An aspartate on a loop, just ahead of a short helix, stood out at this site: the starting binder met it with an arginine, a tyrosine and a histidine at once. The target was a GIY-YIG nuclease family protein from Streptomyces, and the binder was a 124-residue nanobody.

Target sequence: MKTAGPNPELPRIAVGVATNVYAIAAIGTSMVKIGASSNPAGRVTAFQIGCPLELRLLGNWWGGSLVENYLHHAFATKRVRGEWFDFKDEDPLPLIEATVEKAVRYIARQPPKMIRC

Starting nanobody: QVQLQESGGGLVQPGGSLRLSCAASGRTFSVYTMGWFRQAPGKGREFVASINWNGSSTDYTDSVKGRFTISRDNAKNTMYLQMNNLKPEDTATYYCARSLRADLRDYPGRGIHWGQGTQVTVSS

The two are predicted to dock like this:
């Protein structure tokens, strides 16, 4: 099954140019790219051109750079390079899903001027 | 939330056959390496078989080669273990497992989301 769209059960909080946070798995490794885009499928296609490993969209959620930044902070100790994170002996999908939920709830509680595009 | 649900276990006589199924919930079954582990009473979990994301590569522990066949159906989000010529030493709780890593044999219990297990008992 493919994860082509955002999880509709989470609150929608995105503002600005990027509407989605995505996770891309490098198949056969524990490496996951976490980024933001209005077109996650297009990002997979673009990254695939320069990558010899099969890349597949692991997940896609509503949220912009604020959610992305929250995830990058939450997983900082797993960072390898840029937006790539090594989840080693953990299953990244449930961990990312739970962290997105926390990020969305945290951002929704902030005053409006803290959410910037 | 990912859930793995095993089924198809039971009591069978030596020489018999069982087919285990592992149904996965969630949207990304086809990105994972899938596998079967087993645990006999008083022992640790041991690797049984694995199958890569698209089914093109399989791996088996030596004691089950030629008797067990792992397969997957990505359209149904399901993995299978066909177990033939069962022996008393195959008695165990069998666990479905998933991981993004290809090397399940070398990393038992690591990076793995587990099911609840299904009991297989081979006894006369």
């Amino acid at each position: 099954m493919k994860t082509a769209g955002p999880n509709p059960e989470l609150p929608r909080i995105a503002v600005g140019v990027a509407t989605n946070v995505y996770a891309i798995a490098a198949i056969g490794t524990s490496m996951v790219k976490i980024g933001a885009s209005s077109n996650p499928a297009g990002r997979v296609t673009a990254f695939q051109i320069g990558c010899p490993l099969e890349l597949r969209l692991l997940g896609n959620w509503w949220g912009g750079s604020l959610v992305e930044n929250y995830l990058h902070h939450a997983f900082a100790t797993k960072r390898v390079r840029g937006e790539w994170f090594d989840f080693k002996d953990e299953d990244p999908l449930p961990l990312i899903e739970a962290t997105v939920e926390k990020a969305v709830r945290y951002i929704a509680r902030q005053p409006p001027k803290m959410i910037r595009c | 939330q990912v859930q793995l649900q095993e089924s198809g276990g039971g009591l069978v006589q030596p020489g018999g056959s069982l087919r285990l199924s592992c149904a996965a919930s969630g949207r990304t079954f086809s990105v994972y390496t899938m596998g079967w582990f087993r645990q006999a009473p008083g022992k640790g979990r041991e690797f049984v078989a694995s199958i890569n994301w698209n089914g093109s590569s399989t791996d088996y522990t030596d004691s089950v080669k030629g008797r067990f066949t792992i397969s997957r159906d990505n359209a149904k989000n399901t993995m299978y273990l066909q177990m033939n010529n069962l022996k008393p030493e195959d008695t165990a709780t069998y666990y479905c497992a998933r991981s993004l890593r290809a090397d399940l044999r070398d990393y038992p219990g690591r990076g793995i989301h587990w099911g609840q297990g299904t009991q297989v008992t081979v006894s006369s």

Every structure and outcome here reflects a computed view of the interface, with nothing measured at the bench. Numbering runs sequentially along each chain and follows no antibody scheme.

That aspartate was target Asp91, contacted by binder Arg98, Tyr32 and His113. The binder's CDR3 also reached target Asp89 and the loop around Gly28, while CDR1 and CDR2 covered target Ile27, Leu58 and Leu93.

## Mutant 1: N54S/D103Y

Neither binder Asn54 in CDR2 nor Asp103 in CDR3 had a steady contact with the target. When it came to N54S/D103Y, predicted binding got far worse. The complex could not be modelled reliably, and the original contacts did not explain the loss. The starting design remained the parent sequence.

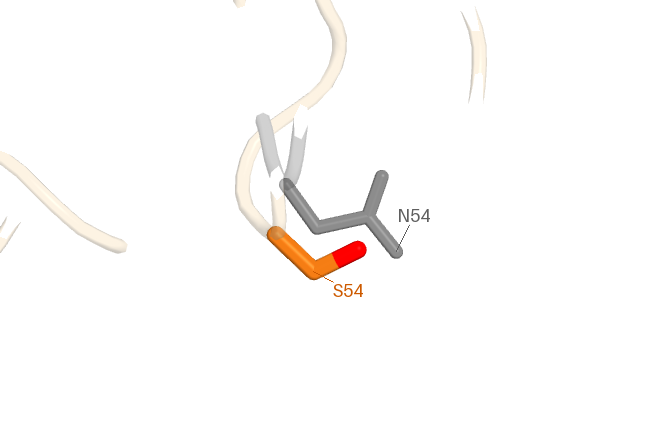
N54S, with the old side chain gray and the new one orange; target residues, blue in close-ups, were too distant to be drawn here. Here and below, any dashes link polar atoms that lie close in one sampled model; a bond that most other predictions lack is treated as absent in the text.

## Mutant 2: R101I

Binder Arg101 in CDR3 had hydrogen-bonded to target Ser30. For R101I, the computed binding verdict was unfavorable, and the change was dropped. No dependable pose emerged. An isoleucine side chain cannot donate a hydrogen bond, and the positive charge may also have been useful near the target's acidic loop.

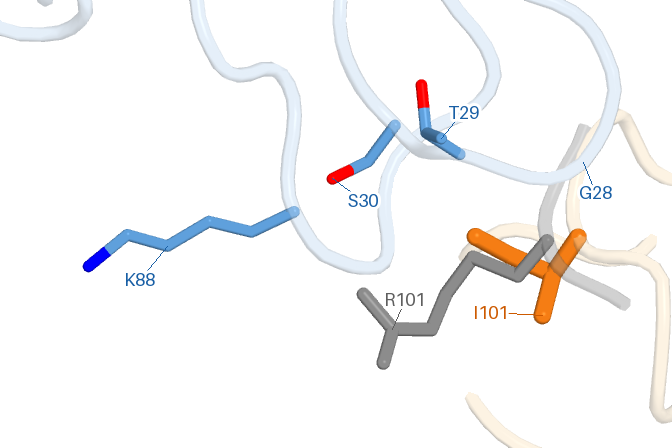
R101I with target Gly28, Thr29, Ser30 and Lys88.

## Mutant 3: I112Y

Binder Ile112, late in CDR3, had only grazed target Asp89. Modelled in complex with the target, the I112Y mutant was seemingly a stronger binder, and it became the parent sequence. Tyr112 also just brushed that aspartate, and binder Gly111 lost its backbone hydrogen bond to it, so these contacts did not account for the gain.

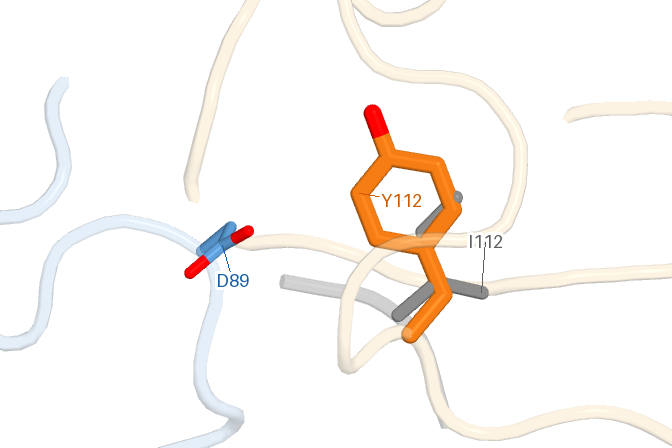
I112Y beside target Asp89.

## Mutant 4: W53S

Binder Trp53 in CDR2 had rested against target Ile27 and Glu54. The predicted change in binding for W53S was essentially none. Ser53 scarcely reached target Ile27, and binder His113 lost a contact with target Pro94. The large ring apparently contributed little overall, but with nothing gained the parent sequence kept it.

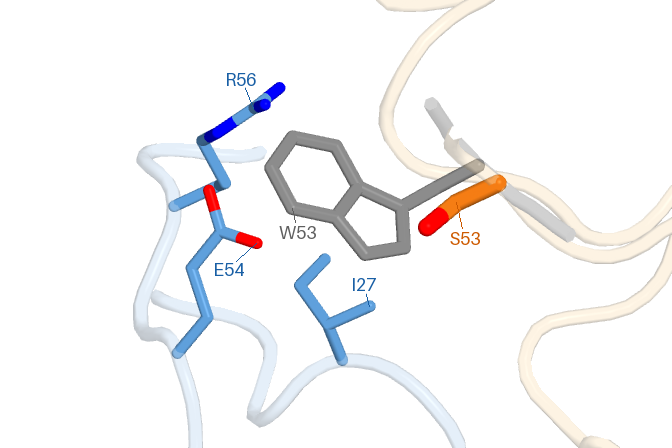
W53S with target Ile27, Glu54 and Arg56.

## Mutant 5: L100F/R110A

In CDR3, binder Leu100 had packed against target Ala25 and Pro92 and shared a backbone hydrogen bond with Gly28. Binder Arg110 had leaned on target Asp89. After L100F/R110A, the modelled interface was plausibly less stable, and both changes were discarded. The pose was uncertain. Either a bulkier ring or the loss of a charge near the aspartate could have been responsible.

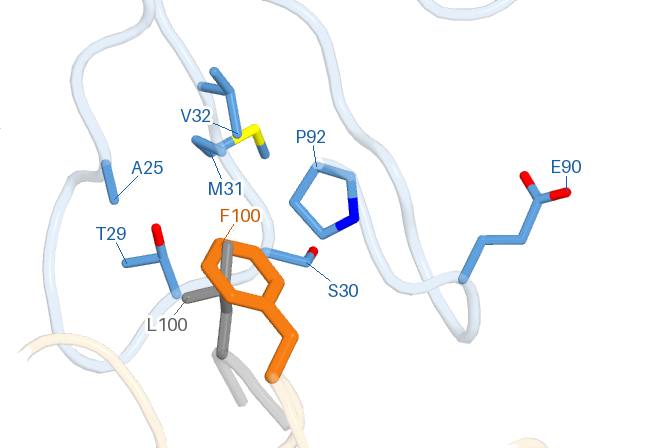
L100F among target Ala25, Ser30, Val32 and Pro92.

## Mutant 6: A102L

Binder Ala102 in CDR3 had sat against target Gly28, their backbones hydrogen-bonded. As far as predicted binding went, A102L was strongly detrimental and was not kept. No reliable complex resulted. Such a close approach of two backbones probably left too little room for leucine.

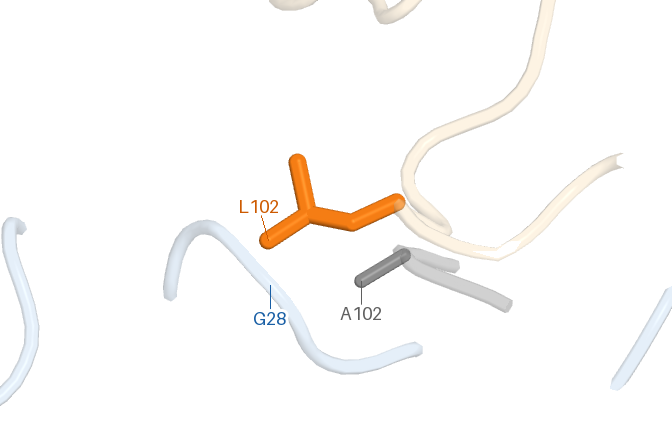
A102L beside target Gly28.

## Mutant 7: L100Y

Binder Leu100, lying against target Ala25 and Pro92 and bonded to the Gly28 backbone, became tyrosine. When it came to L100Y, predicted binding stayed about where it was.

Tyr100 touched target Ala25, Ser30, Val32 and Pro92 and hydrogen-bonded to the backbones of Ala26 and Met31. Binder Gly111 regained its bond to target Asp89, but binder Ala102 lost its bond to target Gly28. The adjustment needed to fit the ring may have offset the added contacts. Leucine stayed.

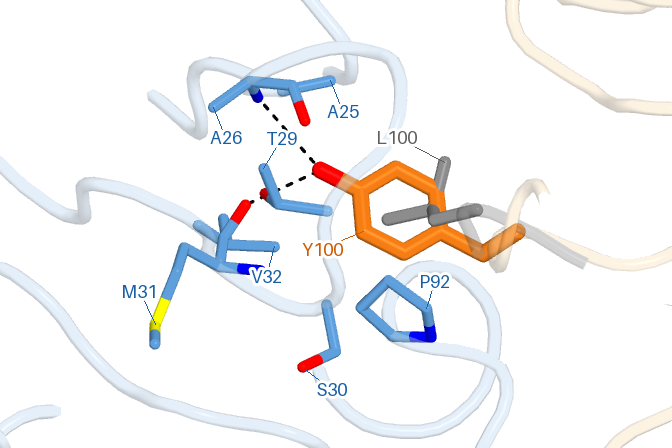
L100Y among target Ala25, Ala26, Met31, Val32 and Pro92.

## Mutant 8: Y107F/P108T

Binder Tyr107 and Pro108 in CDR3 had made no lasting contact with the target. For Y107F/P108T, the computed verdict was strongly favorable, and both changes entered the parent sequence.

Phe107 now lay against target Asp89, which also took hydrogen bonds from the backbone and side chain of binder Thr108 and from the backbone of binder Gly109. Binder Arg98 and Tyr112 gained packing against target Asp91. Unlike proline, threonine offers a backbone NH and a hydroxyl, both suited to a carboxylate. That was a plausible explanation, although neither change was tested alone.

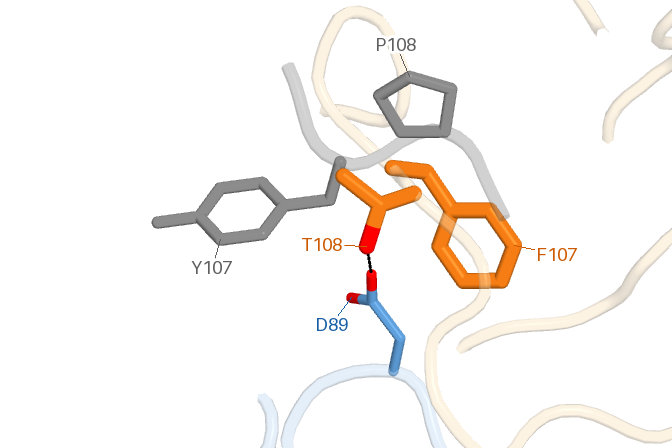
Y107F/P108T at target Asp89, with the old binder laid onto the new pose.

## Mutant 9: R101D/G109Y

Binder Arg101 had by now formed a salt bridge with target Asp89, which binder Gly109 reached through its backbone. The R101D/G109Y mutant, as modelled, seemed a far weaker binder and was set aside. Its placement was unresolved. The new aspartate may have repelled the acidic loop, or tyrosine may have distorted a turn that needed glycine's flexibility.

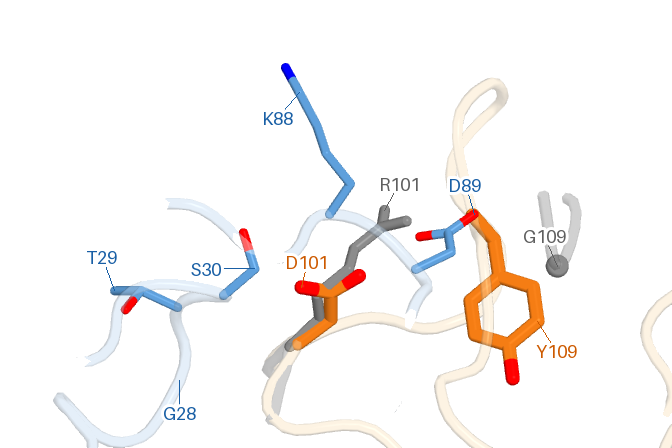
R101D/G109Y laid onto the earlier pose, with target Thr29, Ser30, Lys88 and Asp89.

## Mutant 10: F107N/Y112R

Binder Phe107 and Tyr112 had rested against target Asp89 and Asp91, respectively. The predicted change in binding for F107N/Y112R was a large decrease, so both rings were retained.

Asn107 hardly reached target Asp89, and Arg112 found no steady partner. Binder Thr108 lost both hydrogen bonds to target Asp89, and binder Arg98 lost its packing against target Asp91. One or both rings probably supported the shape of CDR3, and an extra positive charge did not compensate.

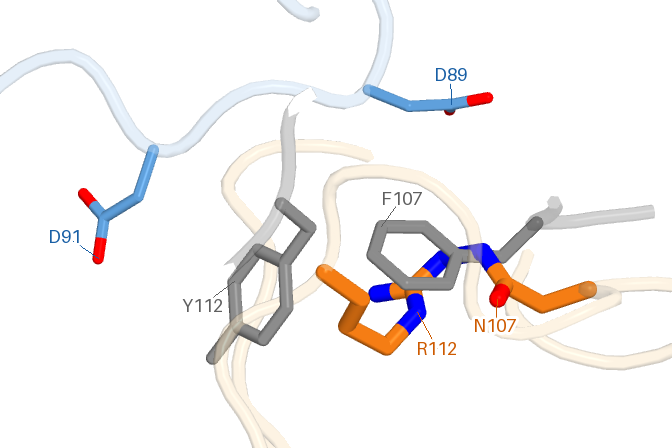
F107N/Y112R with target Asp89 and Asp91.

## Mutant 11: Y32F/D103T

Binder Tyr32 in CDR1 had hydrogen-bonded to target Asp91, while binder Asp103 had no consistent contact. After Y32F/D103T, the modelled interface was plausibly more stable, and the pair was carried forward.

Phe32 settled against target Leu58, while Thr103 had no steady target partner. Binder Ser30 gained a hydrogen bond to target Arg56, and binder Arg101 a backbone bond to target Thr29, as binder Ala102 lost its contacts with target Gly28. Nonpolar packing by the ring, one fewer negative charge near an acidic site, or both could have helped.

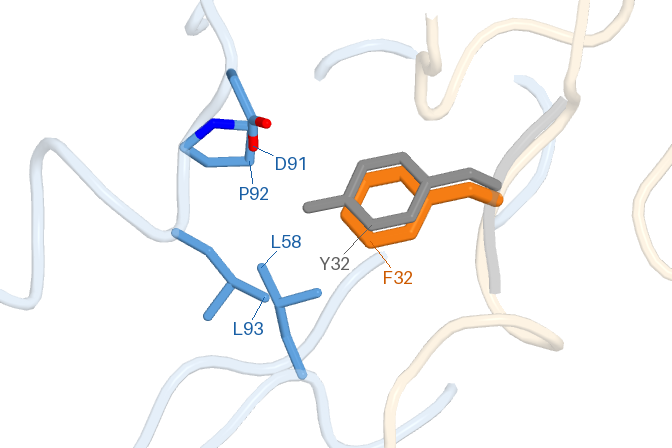
Y32F with target Leu58, Asp91, Pro92 and Leu93.

## Mutant 12: L100V

In the new parent sequence, binder Leu100 touched target Ala25 and Pro92 and made backbone bonds to both Gly28 and Thr29. As far as computed binding went, L100V was highly detrimental and was rejected. No trustworthy pose was found. Valine, shorter and branched next to the backbone, may have fallen short of the nonpolar patch or disturbed those bonds.

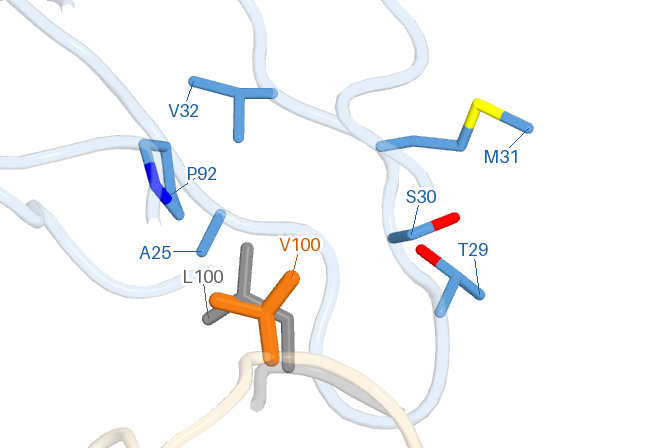
L100V among target Ala25, Thr29, Val32 and Pro92.

## Mutant 13: L100S/R101H

Binder Leu100 had covered target Ala25 and Pro92, and its neighbor Arg101 had held the target's Thr29 backbone and Asp89 side chain. When it came to L100S/R101H, predicted binding got much worse, and the parent sequence stood. The docking was unclear. Serine offers little nonpolar surface and histidine is short and mostly uncharged, so packing and the salt bridge may both have suffered.

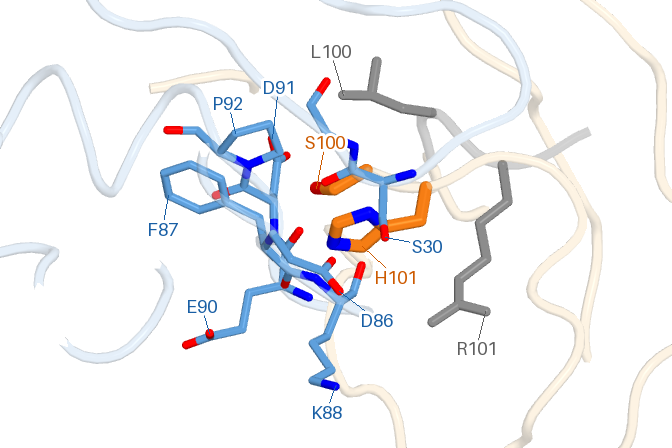
L100S/R101H laid onto the earlier pose, with target Ser30, Met31, Lys88, Glu90 and Pro92.

## Mutant 14: L100Y

Tyrosine again replaced binder Leu100, which still touched target Ala25 and Pro92 but now bonded to Thr29 as well as Gly28. This time the computed verdict on L100Y was strongly unfavorable, and leucine was kept. The model gave no settled pose. The same change had been neutral earlier, which suggested that the intervening changes had left CDR3 less free to accommodate a ring.

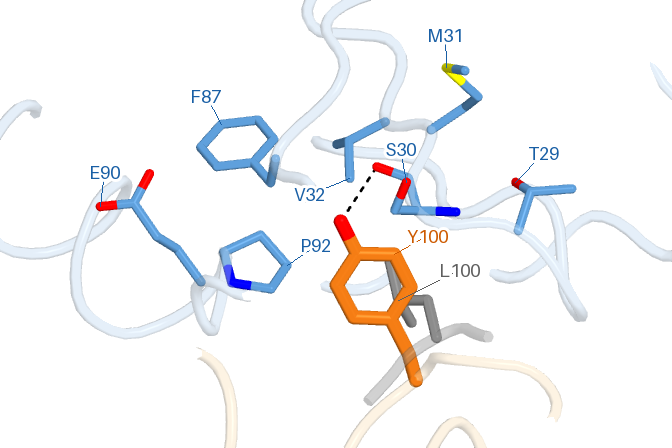
L100Y among target Thr29, Val32, Phe87, Glu90 and Pro92.

## Mutant 15: F32T/F107L

Binder Phe32 had contacted target Leu58, and binder Phe107 had contacted target Asp89. Modelled with the target, the F32T/F107L mutant appeared a much weaker binder and was dropped. It could not be positioned with confidence. Smaller side chains probably gave up packing, though the cost could not be divided between the two positions.

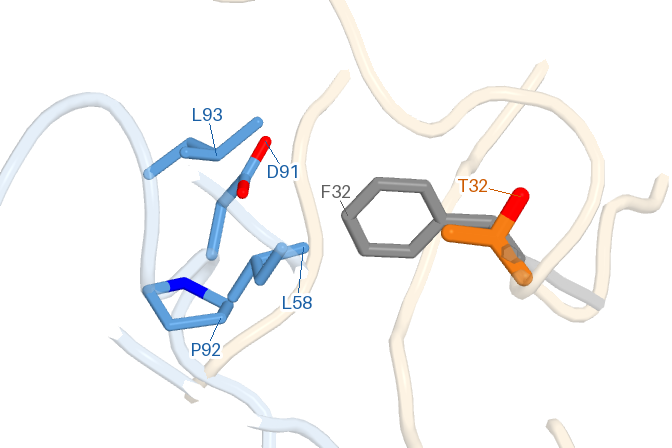
F32T laid onto the earlier pose, with target Leu58, Asp91, Pro92 and Leu93.

## Mutant 16: R98K

Binder Arg98, at the base of CDR3, had lain against target Asp91 and formed a salt bridge with it. The predicted change in binding for R98K was a steep decrease, and arginine stayed. No reliable geometry emerged. Since lysine kept the charge, the reach and multiple hydrogen-bond donors of arginine's flat guanidinium group probably mattered.

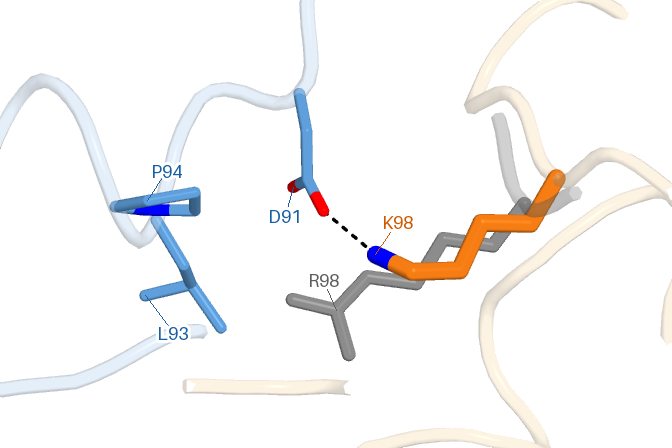
R98K with target Asp91, Leu93 and Pro94.

## Mutant 17: L100F/R110A

This pair recurred with binder Leu100 still against target Ala25 and Pro92, but with binder Arg110 only skimming target Asp89 and Glu90. After L100F/R110A, the modelled interface was plausibly far less stable, and neither change was kept. The pose was again uncertain. Crowding by the ring would fit the result for tyrosine in this parent sequence, but a cost from R110A could not be excluded.

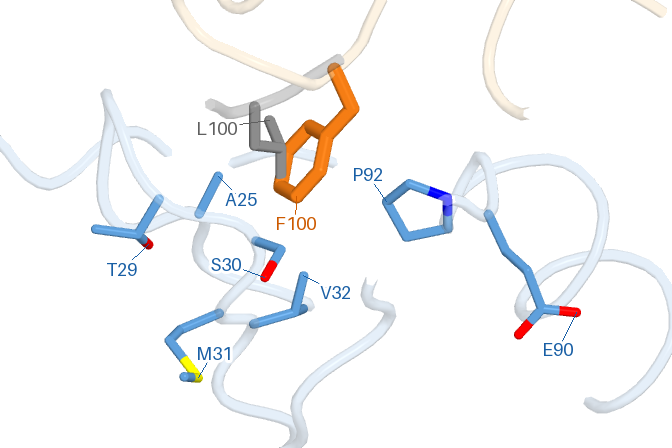
L100F among target Ala25, Thr29, Val32, Glu90 and Pro92.

## What the predictions favored

The best design carried Y32F/D103T/Y107F/P108T/I112Y. It was predicted to bind far better than the starting nanobody, and its interface was modelled with confidence.

Final sequence: QVQLQESGGGLVQPGGSLRLSCAASGRTFSVFTMGWFRQAPGKGREFVASINWNGSSTDYTDSVKGRFTISRDNAKNTMYLQMNNLKPEDTATYYCARSLRATLRDFTGRGYHWGQGTQVTVSS

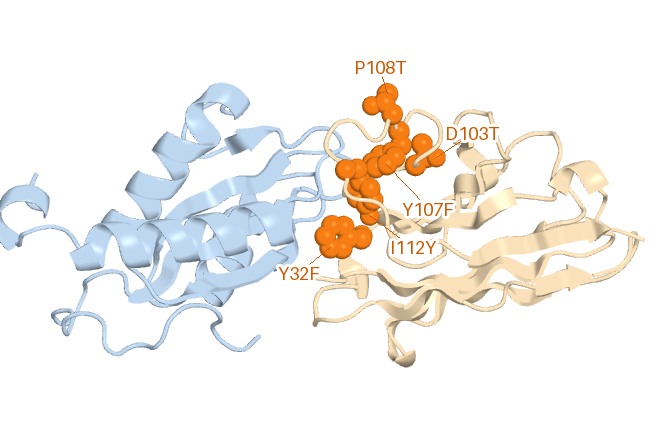
The whole final complex, with the target pale blue, the binder pale orange and the side chains that differ from the start as orange spheres.

The predictions favored a CDR3 that engaged both target aspartates. Target Asp91 took a salt bridge from binder Arg98, where lysine was no substitute, and packing from Tyr112. Target Asp89 took a salt bridge from binder Arg101, hydrogen bonds from Thr108 and Gly109, and packing from Phe107.

Binder position 100 favored leucine, with its side chain against target Ala25 and Pro92 and its backbone paired with Gly28 and Thr29. In CDR1, binder Thr28, Val31 and Phe32 covered the nonpolar surface of target Ile27, Leu58 and Leu93, while Trp53 in CDR2 seemed replaceable when tested.

The predictions argued against shortening or enlarging binder Leu100 in the final loop, adding bulk at Ala102, or replacing Arg98 or Arg101. Paired changes that removed the binder's ring at 107 along with the one at 32 or 112 also fared badly. Overall, they favored arginines and hydrogen-bond donors around the acidic loop, flanked by aromatic rings and a closely fitted leucine.